# Redesigning a minibinder against the exodeoxyribonuclease 7 small subunit

The target is the bacterial exodeoxyribonuclease 7 small subunit: MTKRRDVADLTFEQALAELQNIVQKLEEGGLSLEESLALFERGRSLADYCNAQLDQADLRIKYLTSEGEAPFEL

The starting minibinder is: SNSSAKKFLLILLEILTKKIKEIVEKHRSKLSAKVYEKLKGLVQKSQKIVDKEEEKGIFNTEIFASPVEFFLNLIKN

Folding the sequences together gives this model.
């Protein structure tokens, strides 16, 4: 069970947290070029995913009733 | 290289943070207390990261005039 998690399998909260972590890792430095490029590519994918999730959330919330009983997941 | 990658991702993080704030503001009455607190916490964590890096002058790059312009160029490609 050593599969890398695809971005699409993450919740919004998980994806945002990983993006935050990637930014902090890049700030700390000490990464090889290969490691930095891999983190950058994943960070881009996480950000795109988060943006899409927020667009979908915006639409879903728009159609919710006044009570927040309907499921709302990020 | 590392500096550019970080600046790009930090700009995207700031854009996402602003978008969350806008959704909360727009739809506040439709959000449960649980959801509101979750979104507020996410915004707070992201804002701390953005504020810390702005304090260091991270956004001082000649490649991009603004975070929005950089983000739009990426979508276009």
């Amino acid at each position: 069970m050593t599969k890398r998690r695809d971005v699409a399998d993450l919740t919004f909260e998980q994806a945002l947290a990983e993006l935050q972590n990637i930014v902090q890792k890049l700030e700390e430095g000490g990464l090889s070029l290969e490691e930095s490029l891999a983190l950058f590519e994943r960070g881009r994918s996480l950000a795109d995913y988060c943006n899409a999730q927020l667009d979908q959330a915006d639409l879903r919330i728009k159609y919710l009733t006044s009570e927040g009983e309907a499921p709302f997941e990020l | 290289s590392n500096s550019s990658a970080k600046k790009f991702l930090l700009i995207l993080l700031e854009i996402l943070t602003k978008k969350i704030k806008e959704i909360v503001e727009k739809h506040r009455s439709k959000l449960s207390a649980k959801v509101y607190e979750k979104l507020k916490g996410l915004v707070q964590k992201s804002q701390k990261i953005v504020d810390k890096e702005e304090e260091k002058g991270i956004f001082n790059t000649e490649i991009f005039a603004s975070p929005v312009e950089f983000f739009l160029n990426l979508i276009k490609n």

All structures and outcomes below are computed predictions, and none has been verified by measurement.

## Candidate 1

Q: Binder Phe8 rests against target Phe40 and Arg44, Leu10 grazes target Val23, and Ile23 meets target Leu54 and Asp58. Can I order F8W+L10I+I23N without worrying about losing predicted binding?

A: No, binding is predicted to drop sharply, and no reliable complex emerges. Putting polar asparagine against target Leu54 is a plausible cause, though the bulkier tryptophan could also contribute.

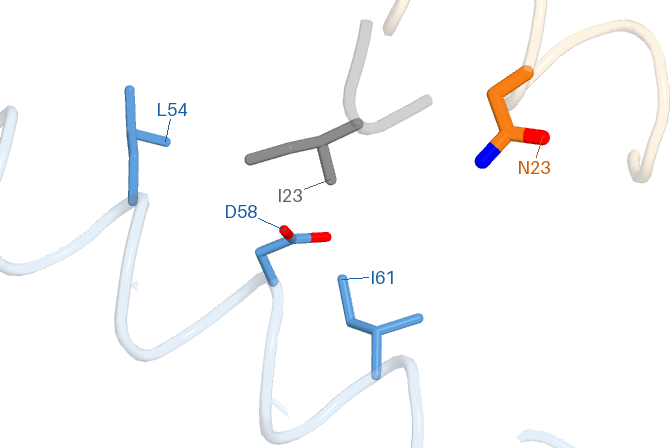
I23N overlaid on the starting pose, with the old side chain gray, the new one orange, and target Leu54, Asp58 and Ile61 blue. Only one of the repeated predictions is pictured each time, with dashes for its possible hydrogen bonds; the description keeps to bonds found in a majority of the models.

## Candidate 2

Q: Binder Leu10 skims target Val23, Ser32 sits in a loop without a lasting target contact, and Leu39 on helix 2 touches target Leu74. Does L10P+S32Q+L39E improve predicted binding, or is it a liability?

A: It's a severe predicted liability, leaving the binder's placement uncertain. Proline may disrupt helix 1, and glutamate brings charge to a hydrophobic contact.

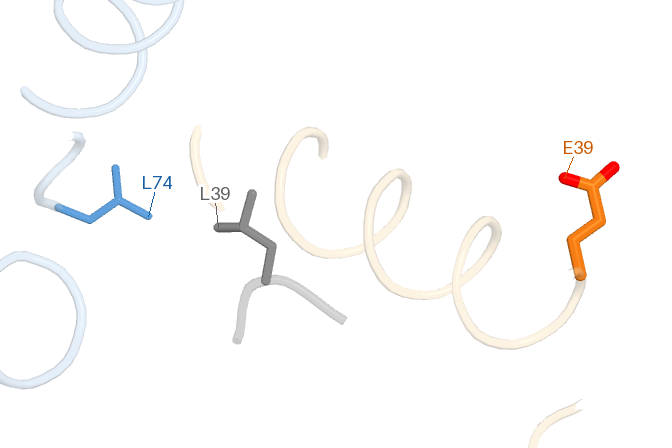
L39E overlaid on the starting pose, beside target Leu74.

## Candidate 3

Q: Binder Ala5 touches target Phe40, Val35 touches target Phe72, and Ile75 on helix 3 has no regular target partner. Would you expect A5M+V35A+I75V to loosen the binder's hold?

A: No, the predicted hold tightens, and this becomes the reference, the design that subsequent replacements build on. Met5 reaches target Ser36 and Leu37 as well as Phe40, while Ala35 only brushes target Phe72 and Val75 stays out of contact. Methionine's longer reach is the likeliest explanation, although it is not tested alone.

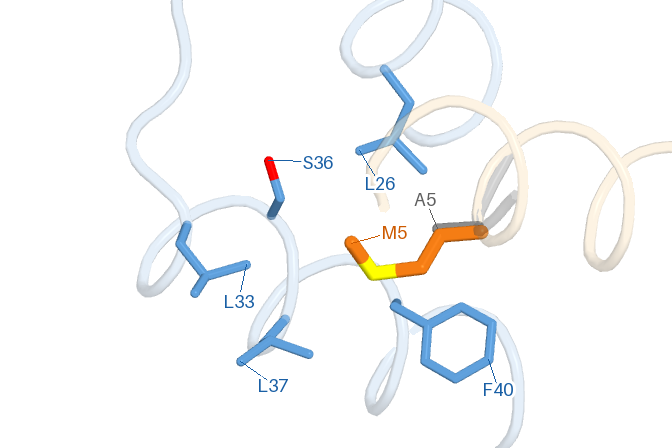
A5M among target Leu26, Leu33, Ser36, Leu37 and Phe40.

## Candidate 4

Q: Binder Ile20, on helix 1, nestles against target Phe12 and Leu54. In your opinion, does I20T push predicted affinity up or down?

A: Down, by a lot, with no dependable binding position. Threonine is branched like isoleucine but smaller and polar, so this patch seems to need a substantial hydrophobic side chain.

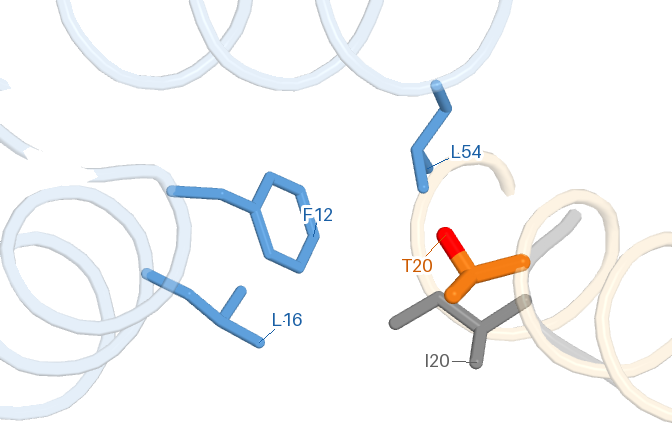
I20T overlaid on the reference pose, with target Phe12, Leu16 and Leu54.

## Candidate 5

Q: Binder Lys6 lies against target Leu26 and Glu27, forming a salt bridge with the latter. Can I order K6L without sacrificing predicted binding?

A: Yes, binding is expected to improve, and this is the new reference. Leu6 contacts target Val23 and Glu27. Binder Leu10 also settles onto Val23, and binder Lys52 takes over the salt bridge, though contacts with target Leu19 and Leu74 fade. Covering hydrophobic Val23 probably outweighs those losses.

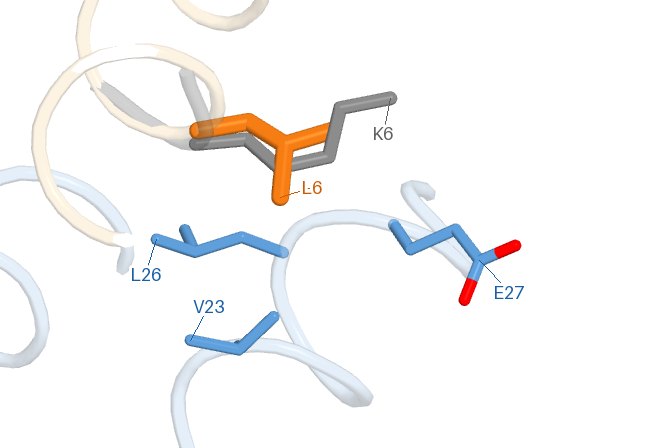
K6L beside target Val23, Leu26 and Glu27.

## Candidate 6

Q: Binder Met5 covers target Ser36, Leu37 and Phe40, and Leu12 meets target Ala47. Binder His27 hydrogen-bonds to target Asp58 and leans on Ile61 and Lys62. Does M5Y+L12M+H27D improve modelled binding, or is it a liability?

A: It's a major liability in the prediction, which yields no convincing complex. Asp27 would face target Asp58, making charge repulsion a reasonable suspect, but the rigid tyrosine ring may also fit poorly.

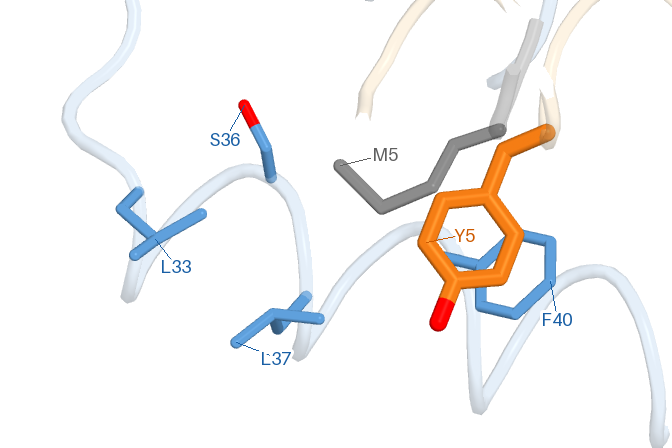
M5Y overlaid on the reference pose, with target Leu33, Ser36, Leu37 and Phe40.

## Candidate 7

Q: On binder helix 2, Ala35 currently has no stable target contact, Lys45 touches target Gln20, and Ser46 hydrogen-bonds to that same glutamine. Would you expect A35R+K45A+S46P to loosen the hold?

A: Yes, the predicted hold loosens greatly. Arg35 reaches target Phe72, but Ala45 hardly meets target Gln20, and Pro46 touches it without the hydrogen bond. Binder Leu42 also loses target Leu16, consistent with proline distorting the helix.

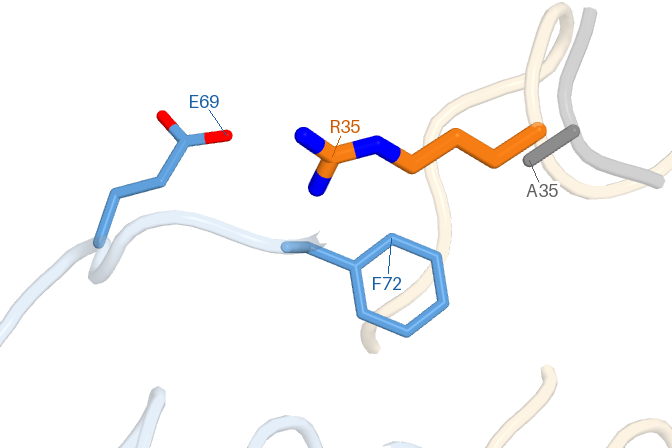
A35R near target Glu69 and Phe72.

## Candidate 8

Q: Binder Lys52, on helix 2, forms a salt bridge with target Glu27. What's your view: does K52D move predicted affinity up or down?

A: Neither direction, it seems, so the reference keeps Lys52. Asp52 makes no lasting target contact, while binder Leu39 regains target Leu74. The salt bridge appears dispensable, as ion pairs exposed to water often are.

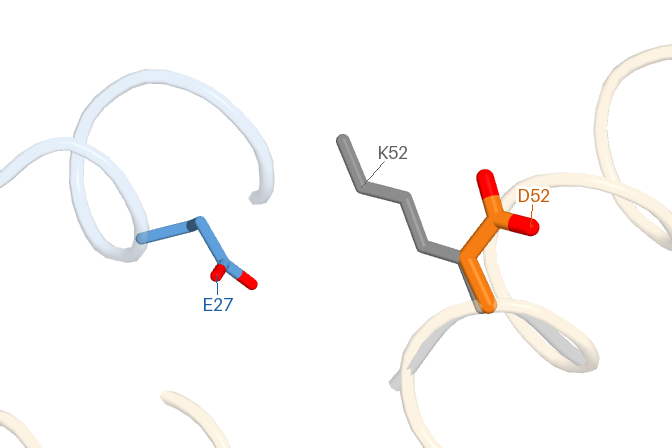
K52D near target Glu27.

## Candidate 9

Q: Binder His27, late in helix 1, hydrogen-bonds to target Asp58 and sits against Ile61 and Lys62. Can I order H27R and expect to keep binding?

A: No, predicted binding falls steeply, and the binder cannot be placed reliably. Arginine could in principle pair with target Asp58, so the result suggests that histidine's compact shape and hydrogen-bond geometry matter more than positive charge.

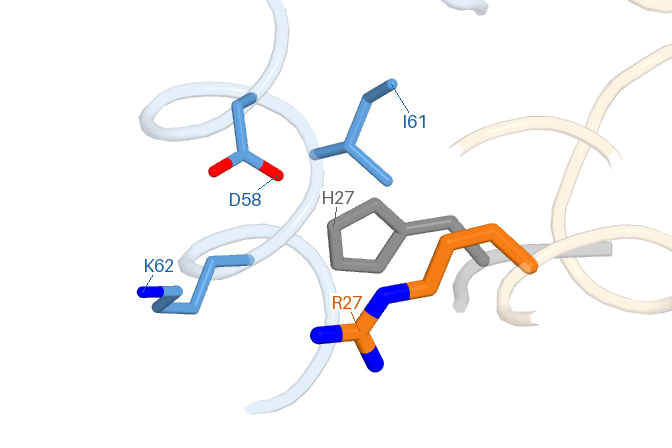
H27R overlaid on the reference pose, with target Asp58, Ile61 and Lys62.

## Candidate 10

Q: Binder Met5 contacts target Ser36, Leu37 and Phe40, Ile20 contacts target Phe12 and Leu54, and Lys52 pairs with target Glu27. Is M5N+I20S+K52D a predicted improvement or a liability?

A: It's a large predicted liability, with no trustworthy bound arrangement. K52D alone is neutral, which points to the two polar replacements at hydrophobic contacts. Serine at binder position 20 probably shares threonine's problem.

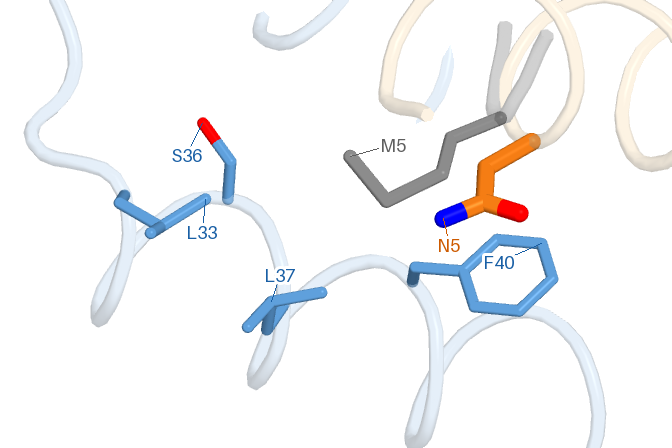
M5N with target Leu33, Ser36, Leu37 and Phe40.

## Candidate 11

Q: Binder Leu9 fits against target Phe40, Gly43 and Arg44, while Lys26 and Lys38 form salt bridges with target Asp58 and Glu13, respectively. Would you expect L9M+K26E+K38R to weaken the binder's grip?

A: Yes, the computed grip is far weaker, and the complex is poorly defined. Two replacements are conservative, so repulsion between Glu26 and target Asp58 is the leading guess, though none is tested separately.

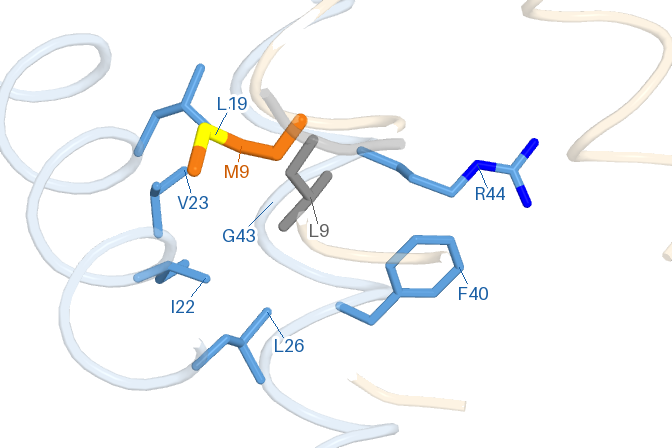
L9M overlaid on the reference pose, among target residues including Phe40, Gly43 and Arg44.

## Candidate 12

Q: Binder Asn2 grazes target Leu31 and Ser36, Leu6 contacts target Val23 and Glu27, and Phe8 contacts target Phe40 and Arg44. Which way do you think N2D+L6F+F8V pushes predicted affinity?

A: Neither way, apparently, and the reference stays. Asp2 hydrogen-bonds to target Ser36 and Phe6 adds target Leu26, but Val8 loses target Arg44 and binder Leu10 slips off target Val23. Gains and losses may cancel, or these positions may simply be tolerant.

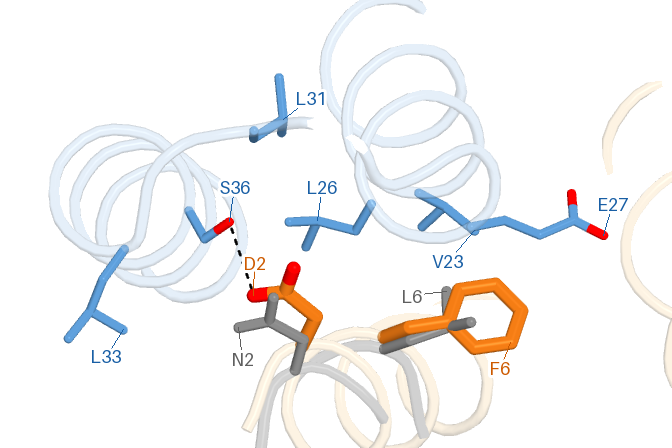
L6F and N2D with target Val23, Leu26, Glu27, Leu31, Leu33 and Ser36.

## Candidate 13

Q: Binder Glu53 lies against target Glu27, which is also negative. Binder Val43 on helix 2 and Ile58 in a loop make no consistent target contact. Can I order V43A+E53A+I58F without risking predicted binding?

A: Yes, binding is predicted to improve, making this the reference. Ala53 only skims target Glu27, Phe58 now lies against that glutamate, and Ala43 remains out of contact. Binder Leu13 and Ala35 pick up target Leu19 and Phe72, respectively, while binder Lys52 loses its salt bridge. Relieved repulsion and the new aromatic contact could both contribute.

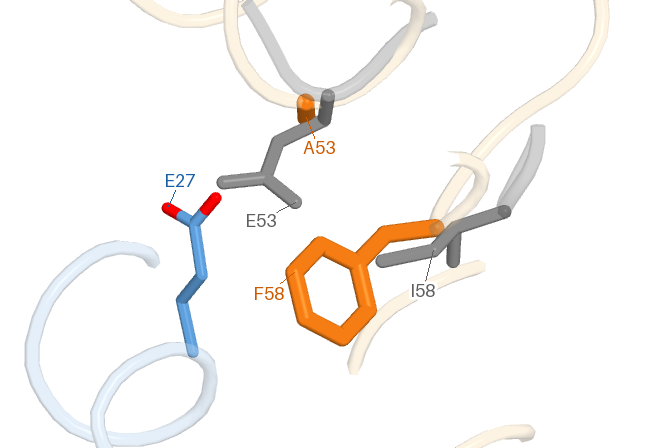
E53A and I58F around target Glu27.

## Candidate 14

Q: Binder Lys19, on helix 1, hydrogen-bonds to target Asn51 and forms a salt bridge with target Asp55. Does K19A improve predicted binding, or is it a liability?

A: It's a serious predicted liability, leaving no well-defined complex. Alanine can make neither interaction, which suggests that this lysine, unlike binder Lys52, anchors the interface.

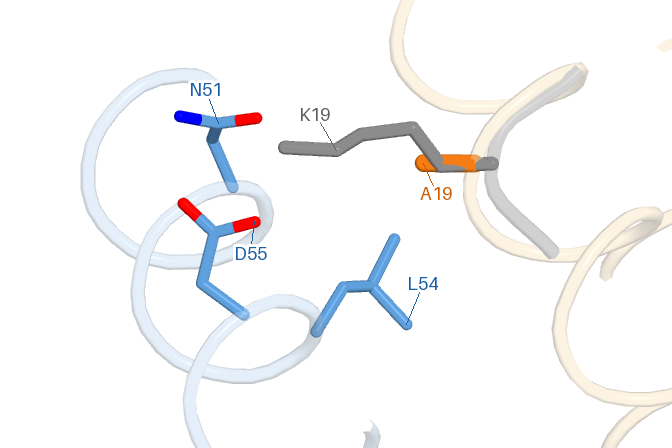
K19A overlaid on the reference pose, with target Asn51, Leu54 and Asp55.

## Candidate 15

Q: Binder Lys30 touches target Ile61, Leu42 covers target Phe12, Glu13 and Leu16, and Ala53 brushes target Glu27. Would you expect K30Y+L42N+A53H to loosen the hold?

A: Yes, the modelled hold is much looser. Tyr30 meets target Thr65 instead, and Asn42 retains only target Leu16. His53 hydrogen-bonds to target Glu27 and binder Lys52 pairs with it again, but binder Phe58 loses it. The new polar contacts probably cannot repay the lost packing, particularly at position 42.

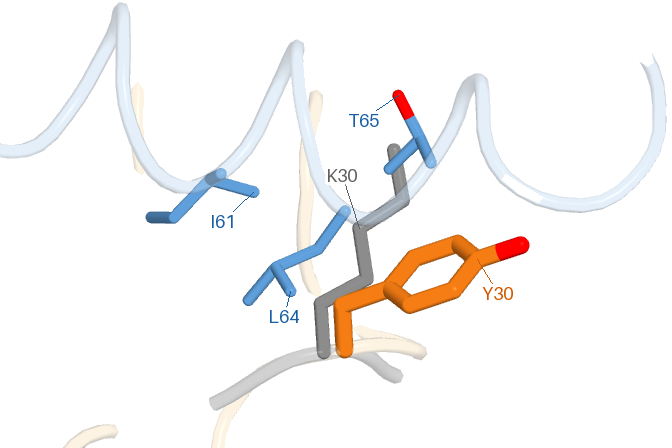
K30Y beside target Ile61, Leu64 and Thr65.

## Candidate 16

Q: Binder Lys30 meets target Ile61, Leu42 spans target Phe12, Glu13 and Leu16, and Ser46 hydrogen-bonds to target Gln20. I'd welcome your opinion: does K30S+L42S+S46G push predicted affinity up or down?

A: Far down, in the prediction. All three smaller residues make only glancing contacts, and packing against target Leu19, Glu27 and Phe72 is lost elsewhere. Removing Leu42 is again a suspect, and glycine may also destabilize helix 2.

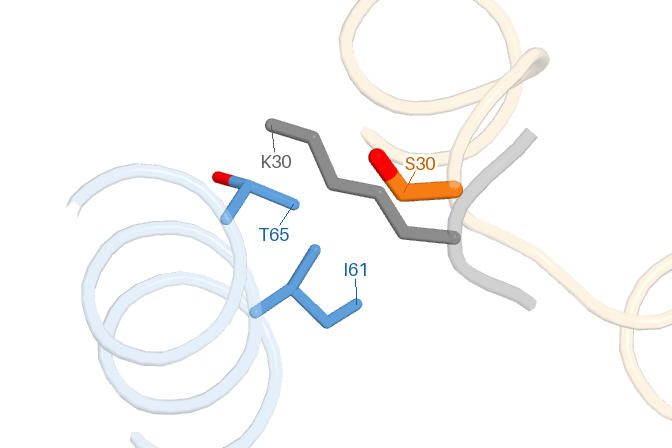
K30S beside target Ile61 and Thr65.

## What this target wants from a binder

The best design is candidate 13, which carries A5M+K6L+V35A+V43A+E53A+I58F+I75V and is predicted to be far better than the start: SNSSMLKFLLILLEILTKKIKEIVEKHRSKLSAKAYEKLKGLAQKSQKIVDKAEEKGFFNTEIFASPVEFFLNLVKN

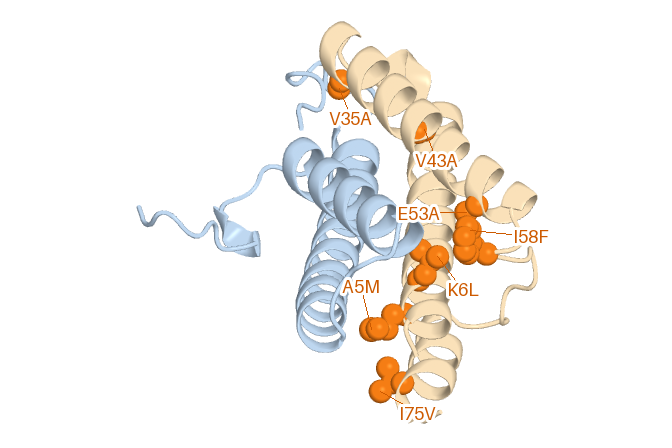
The final complex, with the target pale blue, the binder pale orange, and side chains that differ from the start as orange spheres.

The predictions favor a long hydrophobic face on binder helix 1, running through Met5, Leu6, Leu9, Leu12, Leu13, Leu16, Ile20 and Ile23. The clearest evidence supports isoleucine at position 20, against target Phe12 and Leu54, and leucine over lysine at position 6, near target Val23. On helix 2, Leu42 and the hydrogen-bonding Ser46 look worth keeping, although they, like Met5, are tested only in combinations.

The favored polar anchors are binder Lys19, facing target Asn51 and Asp55, and binder His27, facing target Asp58. Around target Glu27, a salt bridge seems optional, and the best design combines a small, neutral residue at position 53 with an aromatic one at 58.

The predictions argue against polar replacements at the hydrophobic contacts and, more tentatively, against acidic residues facing target Asp58 and proline or glycine within the binding helices.